User: The target is a CopC domain-containing protein from Alphaproteobacteria: MRLITFALLVLAATSTGALAHSKAEQTTPANEATVASVDVIEMRFDDPMRVTAISMTGPDGDVAIARETGMDAVTEFRALPPAGLPDGAYTVDWRGLSSDGHPMQGTFGFTIAD
The starting binder is a nanobody, numbered sequentially: QVQLVESGGGLVQAGGSLRLSCAASGSTFNINVMGWYRQAPGKQRELVAAITSEGMTLYADSVKGRFTISRGNAKNTVYLQMNSLSVEDTAVYYCAAIKDEIDEDTGEIIWYAYWGQGTQVTVSS

Co-folded model of the target and the binder:
Amino acid sequence: MRLITFALLVLAATSTGALAHSKAEQTTPANEATVASVDVIEMRFDDPMRVTAISMTGPDGDVAIARETGMDAVTEFRALPPAGLPDGAYTVDWRGLSSDGHPMQGTFGFTIAD
Amino acid sequence: QVQLVESGGGLVQAGGSLRLSCAASGSTFNINVMGWYRQAPGKQRELVAAITSEGMTLYADSVKGRFTISRGNAKNTVYLQMNSLSVEDTAVYYCAAIKDEIDEDTGEIIWYAYWGQGTQVTVSS
Repeated sequence: MRLITFALLVLAATSTGALAHSKAEQTTPANEATVASVDVIEMRFDDPMRVTAISMTGPDGDVAIARETGMDAVTEFRALPPAGLPDGAYTVDWRGLSSDGHPMQGTFGFTIAD
Repeated sequence: QVQLVESGGGLVQAGGSLRLSCAASGSTFNINVMGWYRQAPGKQRELVAAITSEGMTLYADSVKGRFTISRGNAKNTVYLQMNSLSVEDTAVYYCAAIKDEIDEDTGEIIWYAYWGQGTQVTVSS
């Protein structure tokens, strides 16, 4: 009799969504990893993603990174950090559009200890 | 809050052109992406084109080379120039504006989309 209630709850959760959270399936560096150095920022997605914005913050503030990947939908995204990053904690935040155009976002962090 | 008003839709013969306009009002300071989506009868809404606040553009494969997105000088208006239209372009076209919002319940930043009411484009053969 009340199976509609479960369906409505699922539909309501999807219909209220300004909370479009996604994570990259895999990242380089891996989330919460400690690494000696970073040569590339990589993100792999289960489904093609258009990364519309990406930023990195480190112990001394914002870190400029140069994207190699353009605005096309991709399953693998790459960007290059500067050389000689100091030891400390880093956070990467990104924004995107899924292949069907839904807003997506994510974050991951790592530590450089050399 | 962001309000979006579309204009420029209508009936056009195949091979023709239309230009859609969308004006944003309200809290427009931090809109990061503006774009156009479309929904044909019986289909899901799909992305057509978008432009970032930095001026980077993206297009669906089906419209590349035929459609051009641009932004007005005030950055609150986007245009979609649609050339070489075909029957398959018939749809309701929606403007979207995407920005960070703060979820008042959780305090988290949400990558949130605002939508216009849509404008009909009908391409006759």

Model: Every structure and binding verdict here is a prediction from a modelled interface, not a measurement.

User: Binder Leu58, in CDR2, rests against target Arg50 and Met71. Does L58W make the predicted association less stable?

Model: Yes, less stable. Tryptophan keeps both partners, but the binder moves, its Leu47 leaves target Arg50, and its Lys64 loses a salt bridge to target Asp72. The ring may be too bulky here.

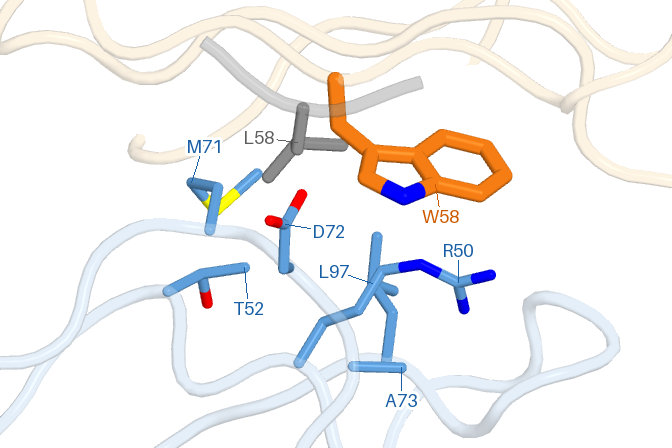
L58W near target Arg50 and Met71, with the old side chain gray, the new one orange and target residues blue. Here and below, any dashes link polar atoms that lie close in one sampled model; some don't hold up in repeat predictions, and the text doesn't count them.

User: Binder Ile109, in CDR3, makes a backbone hydrogen bond to target Gln105. Is the I109V mutant predicted to bind better?

Model: No, about the same, so the parent stays. The bond survives, probably because it doesn't depend on the side chain. Binder Met56 loses touch with target Arg67 at no evident cost.

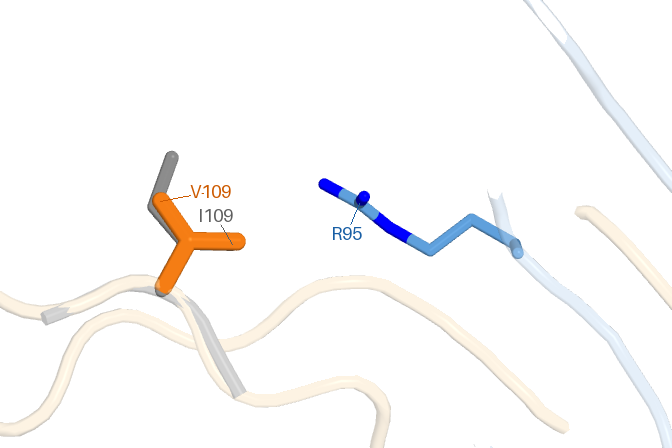
I109V, shown with target Arg95.

User: Binder Val33 meets target Thr52, binder Thr52 meets target Met71, and binder Ile110 grazes target Gln105. True or false: V33L, T52V and I110L together would boost predicted affinity.

Model: False; it goes down. Binder Leu33 switches to target Leu97, the other two keep their partners, and binder Met56 leaves target Arg67. No single swap can be blamed.

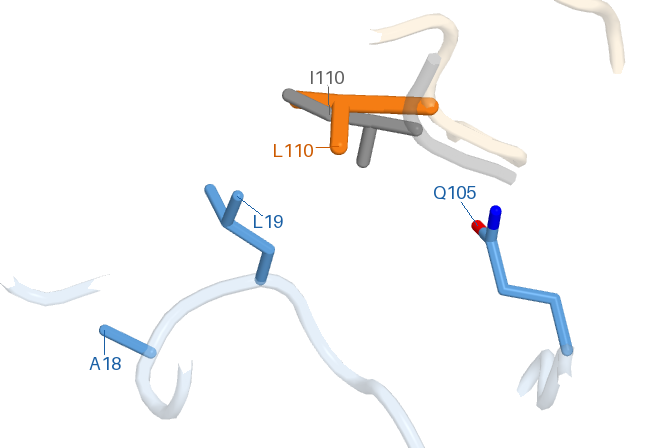
I110L with target Ala18, Leu19 and Gln105.

User: Binder Asp100, in CDR3, forms a salt bridge with target Arg95. Is D100W neutral for predicted binding?

Model: No, it's highly detrimental. The mutant can't be reliably placed on the target, plausibly because a bulky, uncharged ring replaces the arginine's charge partner.

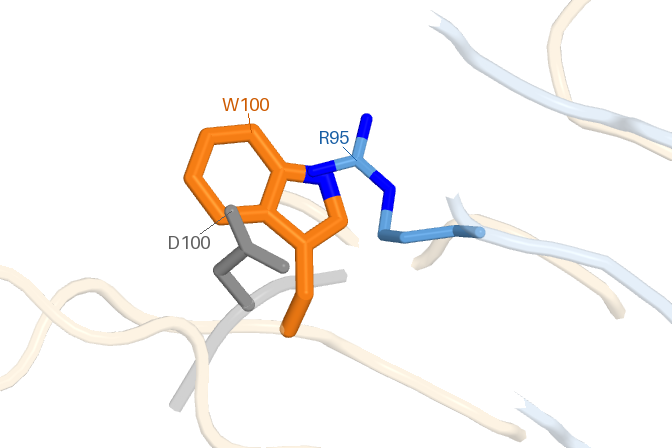
D100W beside target Arg95.

User: Binder Met56 lies against target Arg67 and Met71. Binder Trp111 covers target Arg95, Pro103, Met104 and Gln105, hydrogen bonding to Gly96 and Gln105. How does predicted binding shift with M56W and W111Q plus D100W?

Model: It shifts far downward, and no dependable complex emerges. D100W does that alone, so this says little about the other swaps.

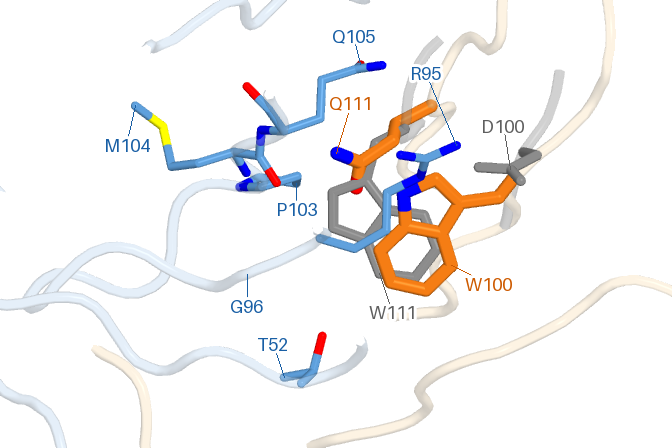
W111Q and D100W overlaid on the parent's pose, near target Arg95, Pro103 and Gln105.

User: Does D100E, at the binder aspartate that pairs with target Arg95, make the modelled association less stable?

Model: Yes, much less stable, leaving the binder's placement uncertain. Glutamate keeps the charge but is one carbon longer. Together with the tryptophan result, this suggests the site needs aspartate's short reach.

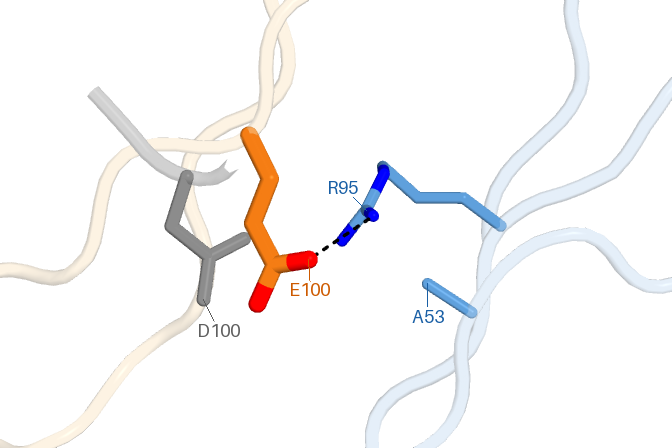
D100E with target Ala53 and Arg95.

User: Back to binder Leu58, against target Arg50 and Met71. Is L58N predicted to bind better?

Model: Yes, better, and this mutant becomes the parent. Asparagine keeps both contacts and adds hydrogen bonds to target Arg50 and the Met71 backbone. The binder repositions and its Lys64 bridge to target Asp72 breaks, but satisfying those polar groups apparently outweighs the loss.

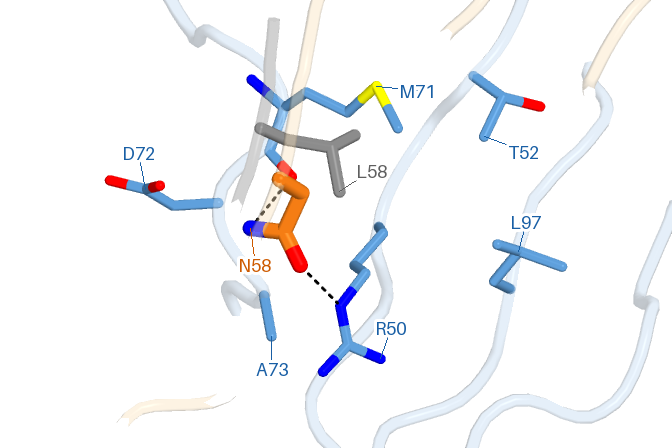
L58N among target Arg50, Met71 and Asp72.

User: Binder Met56 touches target Arg67 and Met71, binder Ile98 touches target Pro103, and binder Tyr112 has no lasting partner. True or false: M56S, I98L and Y112W would raise predicted affinity.

Model: False; it falls steeply, with no trustworthy bound arrangement. Losing methionine's long side chain could contribute, but the swaps can't be separated.

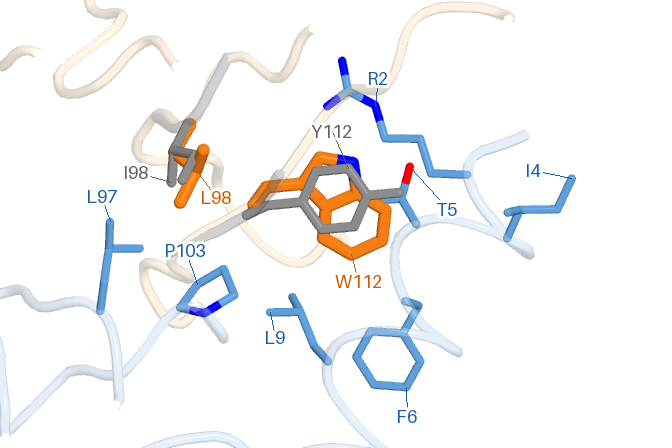
Y112W and I98L overlaid on the parent's pose, with target Phe6, Leu97 and Pro103.

User: Binder Asn32, in CDR1, makes no consistent target contact. Is N32E neutral in the predictions?

Model: No, it's detrimental. Glutamate finds no partner either, while the binder moves and its Asn58 gains a hydrogen bond to target Asp72. These contacts don't explain the decline.

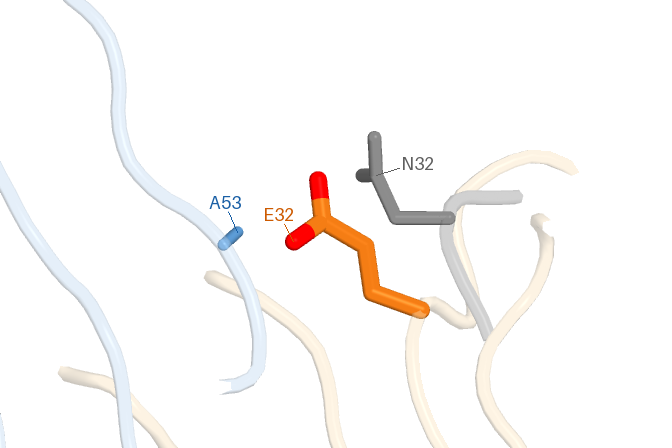
N32E near target Ala53.

User: How does predicted binding shift with M56H alone, where the binder's CDR2 methionine leans on target Arg67 and Met71?

Model: It shifts sharply downward, and the binder has no convincing placement. A rigid, polar ring probably can't mould itself to those side chains as methionine does.

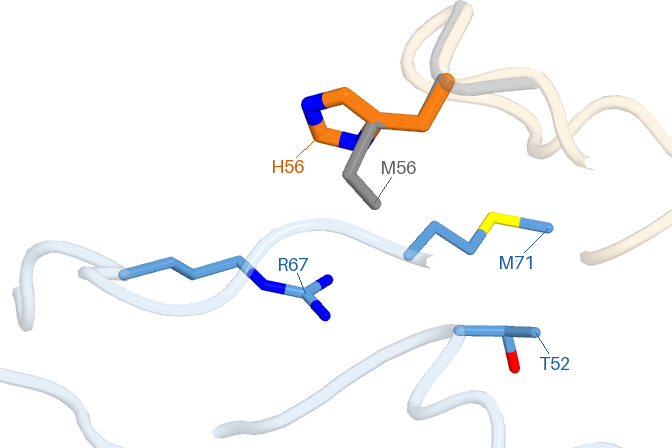
M56H overlaid on the parent's pose, with target Thr52, Arg67 and Met71.

User: Binder Trp111 still covers target Arg95 and Pro103 through Gln105, bonding to Gln105 and the Gly96 and Met104 backbones. Does W111F make the predicted association less stable?

Model: No, it becomes more stable, giving a new parent. Phenylalanine gives up target Gly96 and Met104 but keeps the remaining packing and its backbone bond to Gln105. Binder Asn32 gains a hydrogen bond to target Thr52. Perhaps the smaller ring lets the surfaces settle together.

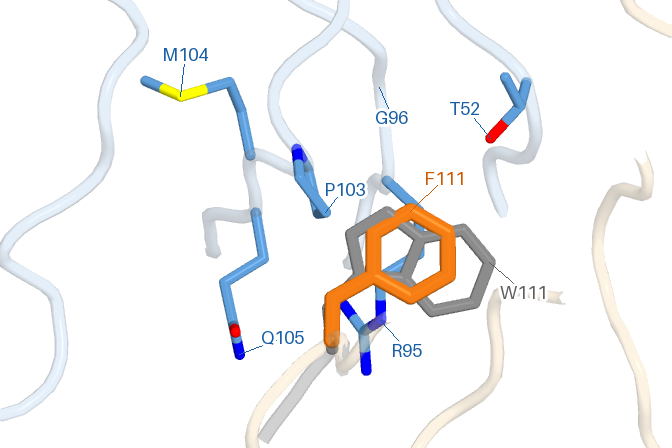
W111F against target Arg95, Pro103 and Gln105.

User: With binder Asn32 now bonded to target Thr52, does N32E give better predicted binding?

Model: No, about the same, so Asn32 stays. Glutamate trades that bond for packing against target Ala53, seemingly an even exchange. The same swap hurts in the Trp111 parent, so its effect depends on the background.

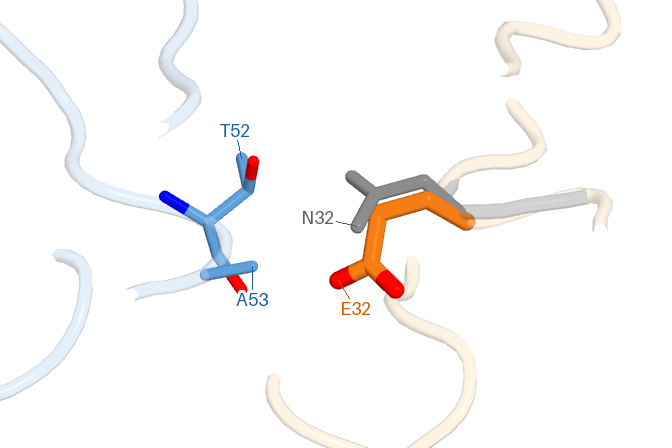
N32E near target Thr52 and Ala53, with the parent overlaid on the mutant's pose.

User: Binder Asn32 bonds to target Thr52, binder Asn58 bonds to target Arg50 and Met71, and binder Glu108 lacks a regular partner. True or false: N32E, N58L and E108Q would boost predicted affinity.

Model: False; it stays level, and the parent stands. Binder Glu32 meets target Ala53, while binder Leu58 keeps only the packing and Gln108 stays free. The binder moves, taking its Thr52 off target Met71. New contacts may compensate: binder Leu47, Tyr59 and Lys64 engage target Leu97, Arg50 and Asp72, respectively.

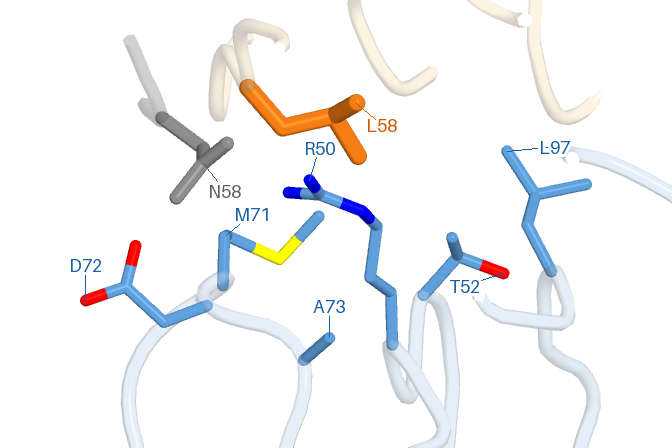
N58L among target Arg50, Met71 and Asp72.

User: Binder Ile102 and Tyr112, in CDR3, have no persistent contacts, whereas binder Asn32 bonds to target Thr52. Is combining N32M, I102P and Y112R predicted to be neutral?

Model: No, it's beneficial, and all three enter the parent. Binder Met32 loses the bond and only brushes target Ala53 and Arg95, while the other two still lack partners. The contacts don't account for the gain. Proline might stiffen the loop, but no swap is isolated.

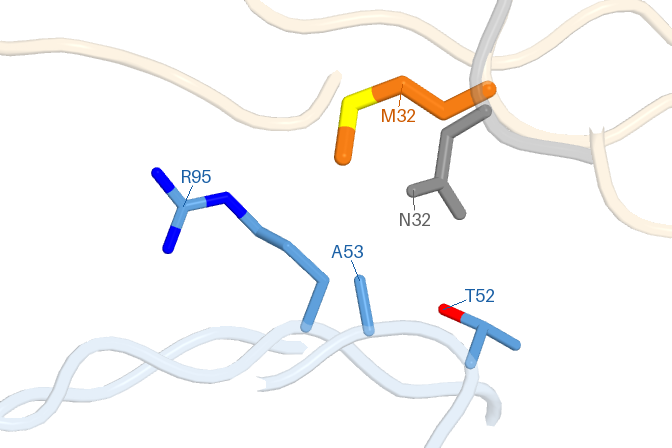
N32M with target Thr52, Ala53 and Arg95.

User: Binder Ala50 skims target Met71 and Leu97, binder Thr52 meets target Thr52 and Met71, and binder Asn58 bonds to target Arg50 and Met71. How does predicted binding shift with A50D, T52Y and N58M?

Model: It shifts far downward. Binder Asp50 forms a salt bridge with target Arg50 and binder Tyr52 keeps its partners, but binder Met58 merely rests on target Met71 and Asp72. The binder moves, its framework gaining contacts with target Arg50 and Asp100. Its Tyr37 loses a hydrogen bond to target Gly101, and its Val33 and Met56 lose packing. The new contacts apparently can't replace the original fit.

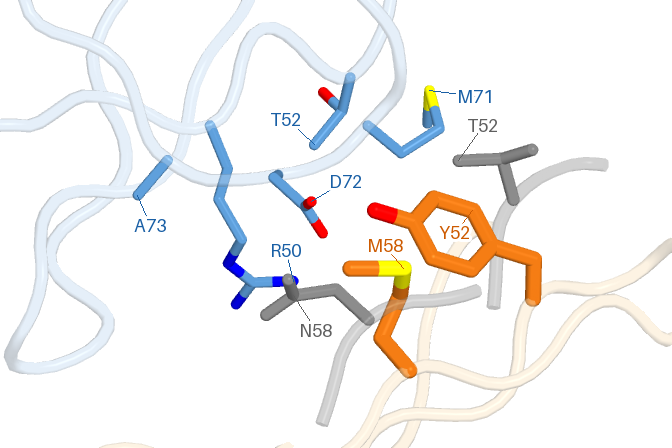
N58M and T52Y near target Arg50, Thr52, Met71 and Asp72.

User: Binder Ala50 only lightly touches target Met71 and Leu97. Does A50V make the modelled association less stable?

Model: No, stability is about the same, and alanine stays. Valine sits against target Leu97, so there seems to be room but little to gain by filling it.

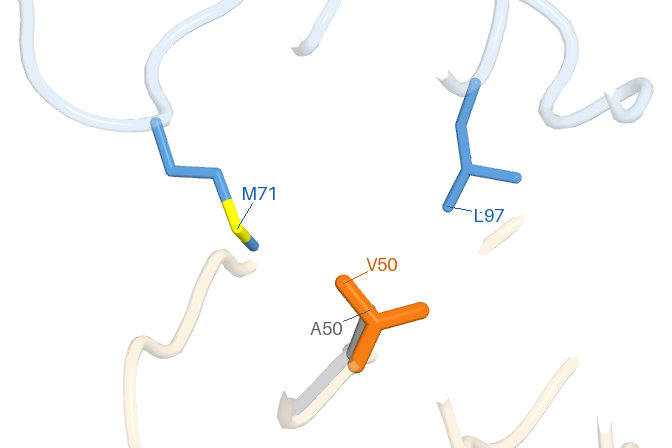
A50V beside target Met71 and Leu97.

User: Binder Ala113, in CDR3, just reaches target Pro103. Is A113I expected to bind better?

Model: No, about the same, so it isn't kept. Isoleucine makes fuller contact with that proline, but extra hydrophobic surface here appears to add little.

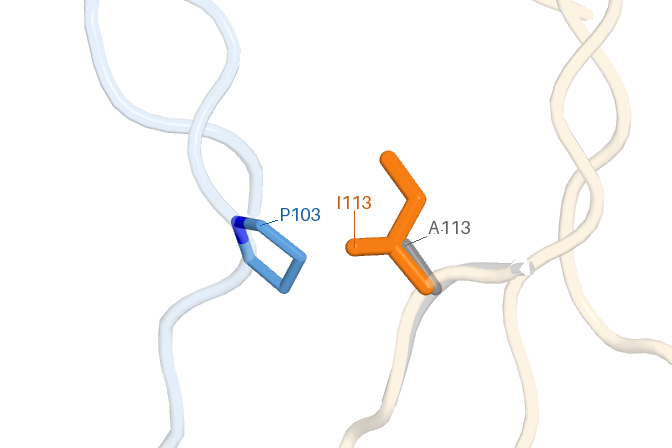
A113I beside target Pro103.

User: Binder Met56 still lies on target Arg67 and Met71. True or false: M56R would boost predicted affinity.

Model: False; it drops greatly. The binder shifts and the arginine finds no stable contact. The hydrophobic packing is gone, and repulsion from target Arg67 may add to the cost.

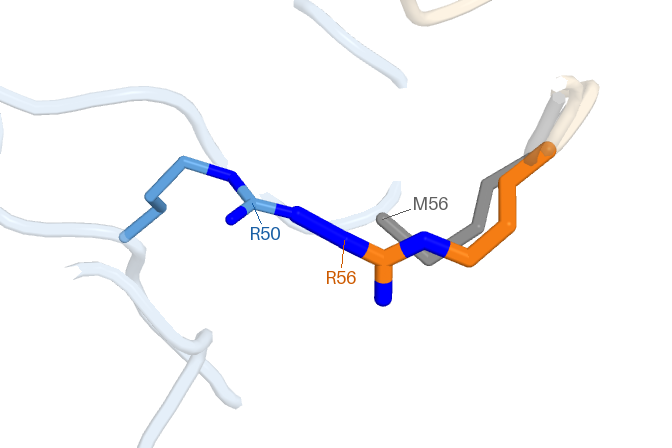
M56R with target Arg50, the parent overlaid on the mutant's pose.

User: Binder Met56 and Asn58 hold target Arg50, Arg67 and Met71 between them, and binder Phe111 covers target Arg95, Pro103 and Gln105. Are M56E, N58W and F111W together neutral for predicted binding?

Model: No, they're strongly detrimental. Binder Glu56 hardly reaches target Met71, and binder Trp58 packs without asparagine's hydrogen bonds. Binder Trp111 regains target Gly96 and Met104 but holds Gln105 only by the backbone bond. As the binder moves, its Ala113 replaces its Ile98 on target Pro103, and its Thr52 loses its packing. Each swap plausibly contributes, given the single mutants at these positions.

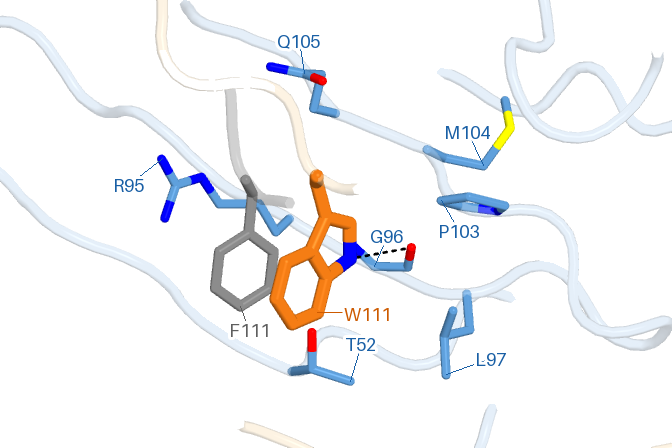
F111W among target Arg95, Gly96, Pro103 and Met104.

User: Which design comes out best?

Model: The one carrying L58N, W111F, N32M, I102P and Y112R, which has a confidently modelled interface and is predicted to bind far better than the start: QVQLVESGGGLVQAGGSLRLSCAASGSTFNIMVMGWYRQAPGKQRELVAAITSEGMTNYADSVKGRFTISRGNAKNTVYLQMNSLSVEDTAVYYCAAIKDEPDEDTGEIIFRAYWGQGTQVTVSS

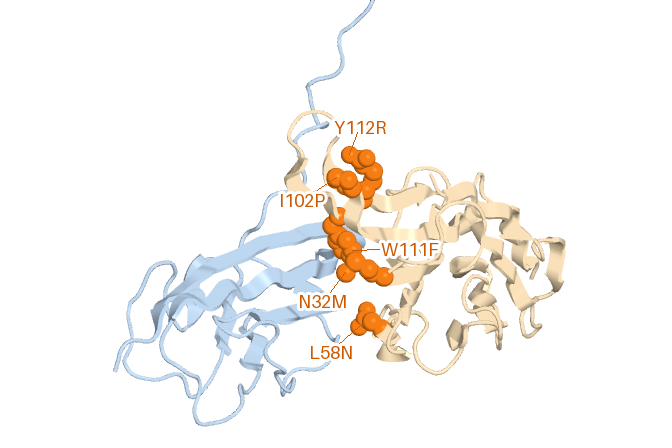
The final complex, with the target pale blue, the binder pale orange and side chains that differ from the start as orange spheres.

User: What does this target want from a binder?

Model: The predictions favor a close fit at two patches. Around target Arg50, Arg67 and Met71, they favor flexible, hydrophobic methionine at binder position 56 and compact, hydrogen-bonding asparagine at 58, although leucine keeps pace in one combination.

On the target strands bearing Arg95, Pro103 and Gln105, they favor short, acidic aspartate at binder position 100 and phenylalanine over tryptophan at 111. Binder positions 109 and 111 hold target Gln105 through their backbones, and 109 accepts valine as well as isoleucine. Binder Val33, Tyr37, Leu47, Thr52 and Ile98 supply supporting contacts.

In the binder, the predictions argue against histidine or arginine at 56, tryptophan at 58, and a longer side chain at 100, even one with the same charge. Extra hydrophobic bulk at 50 or 113 is tolerated but brings no predicted gain.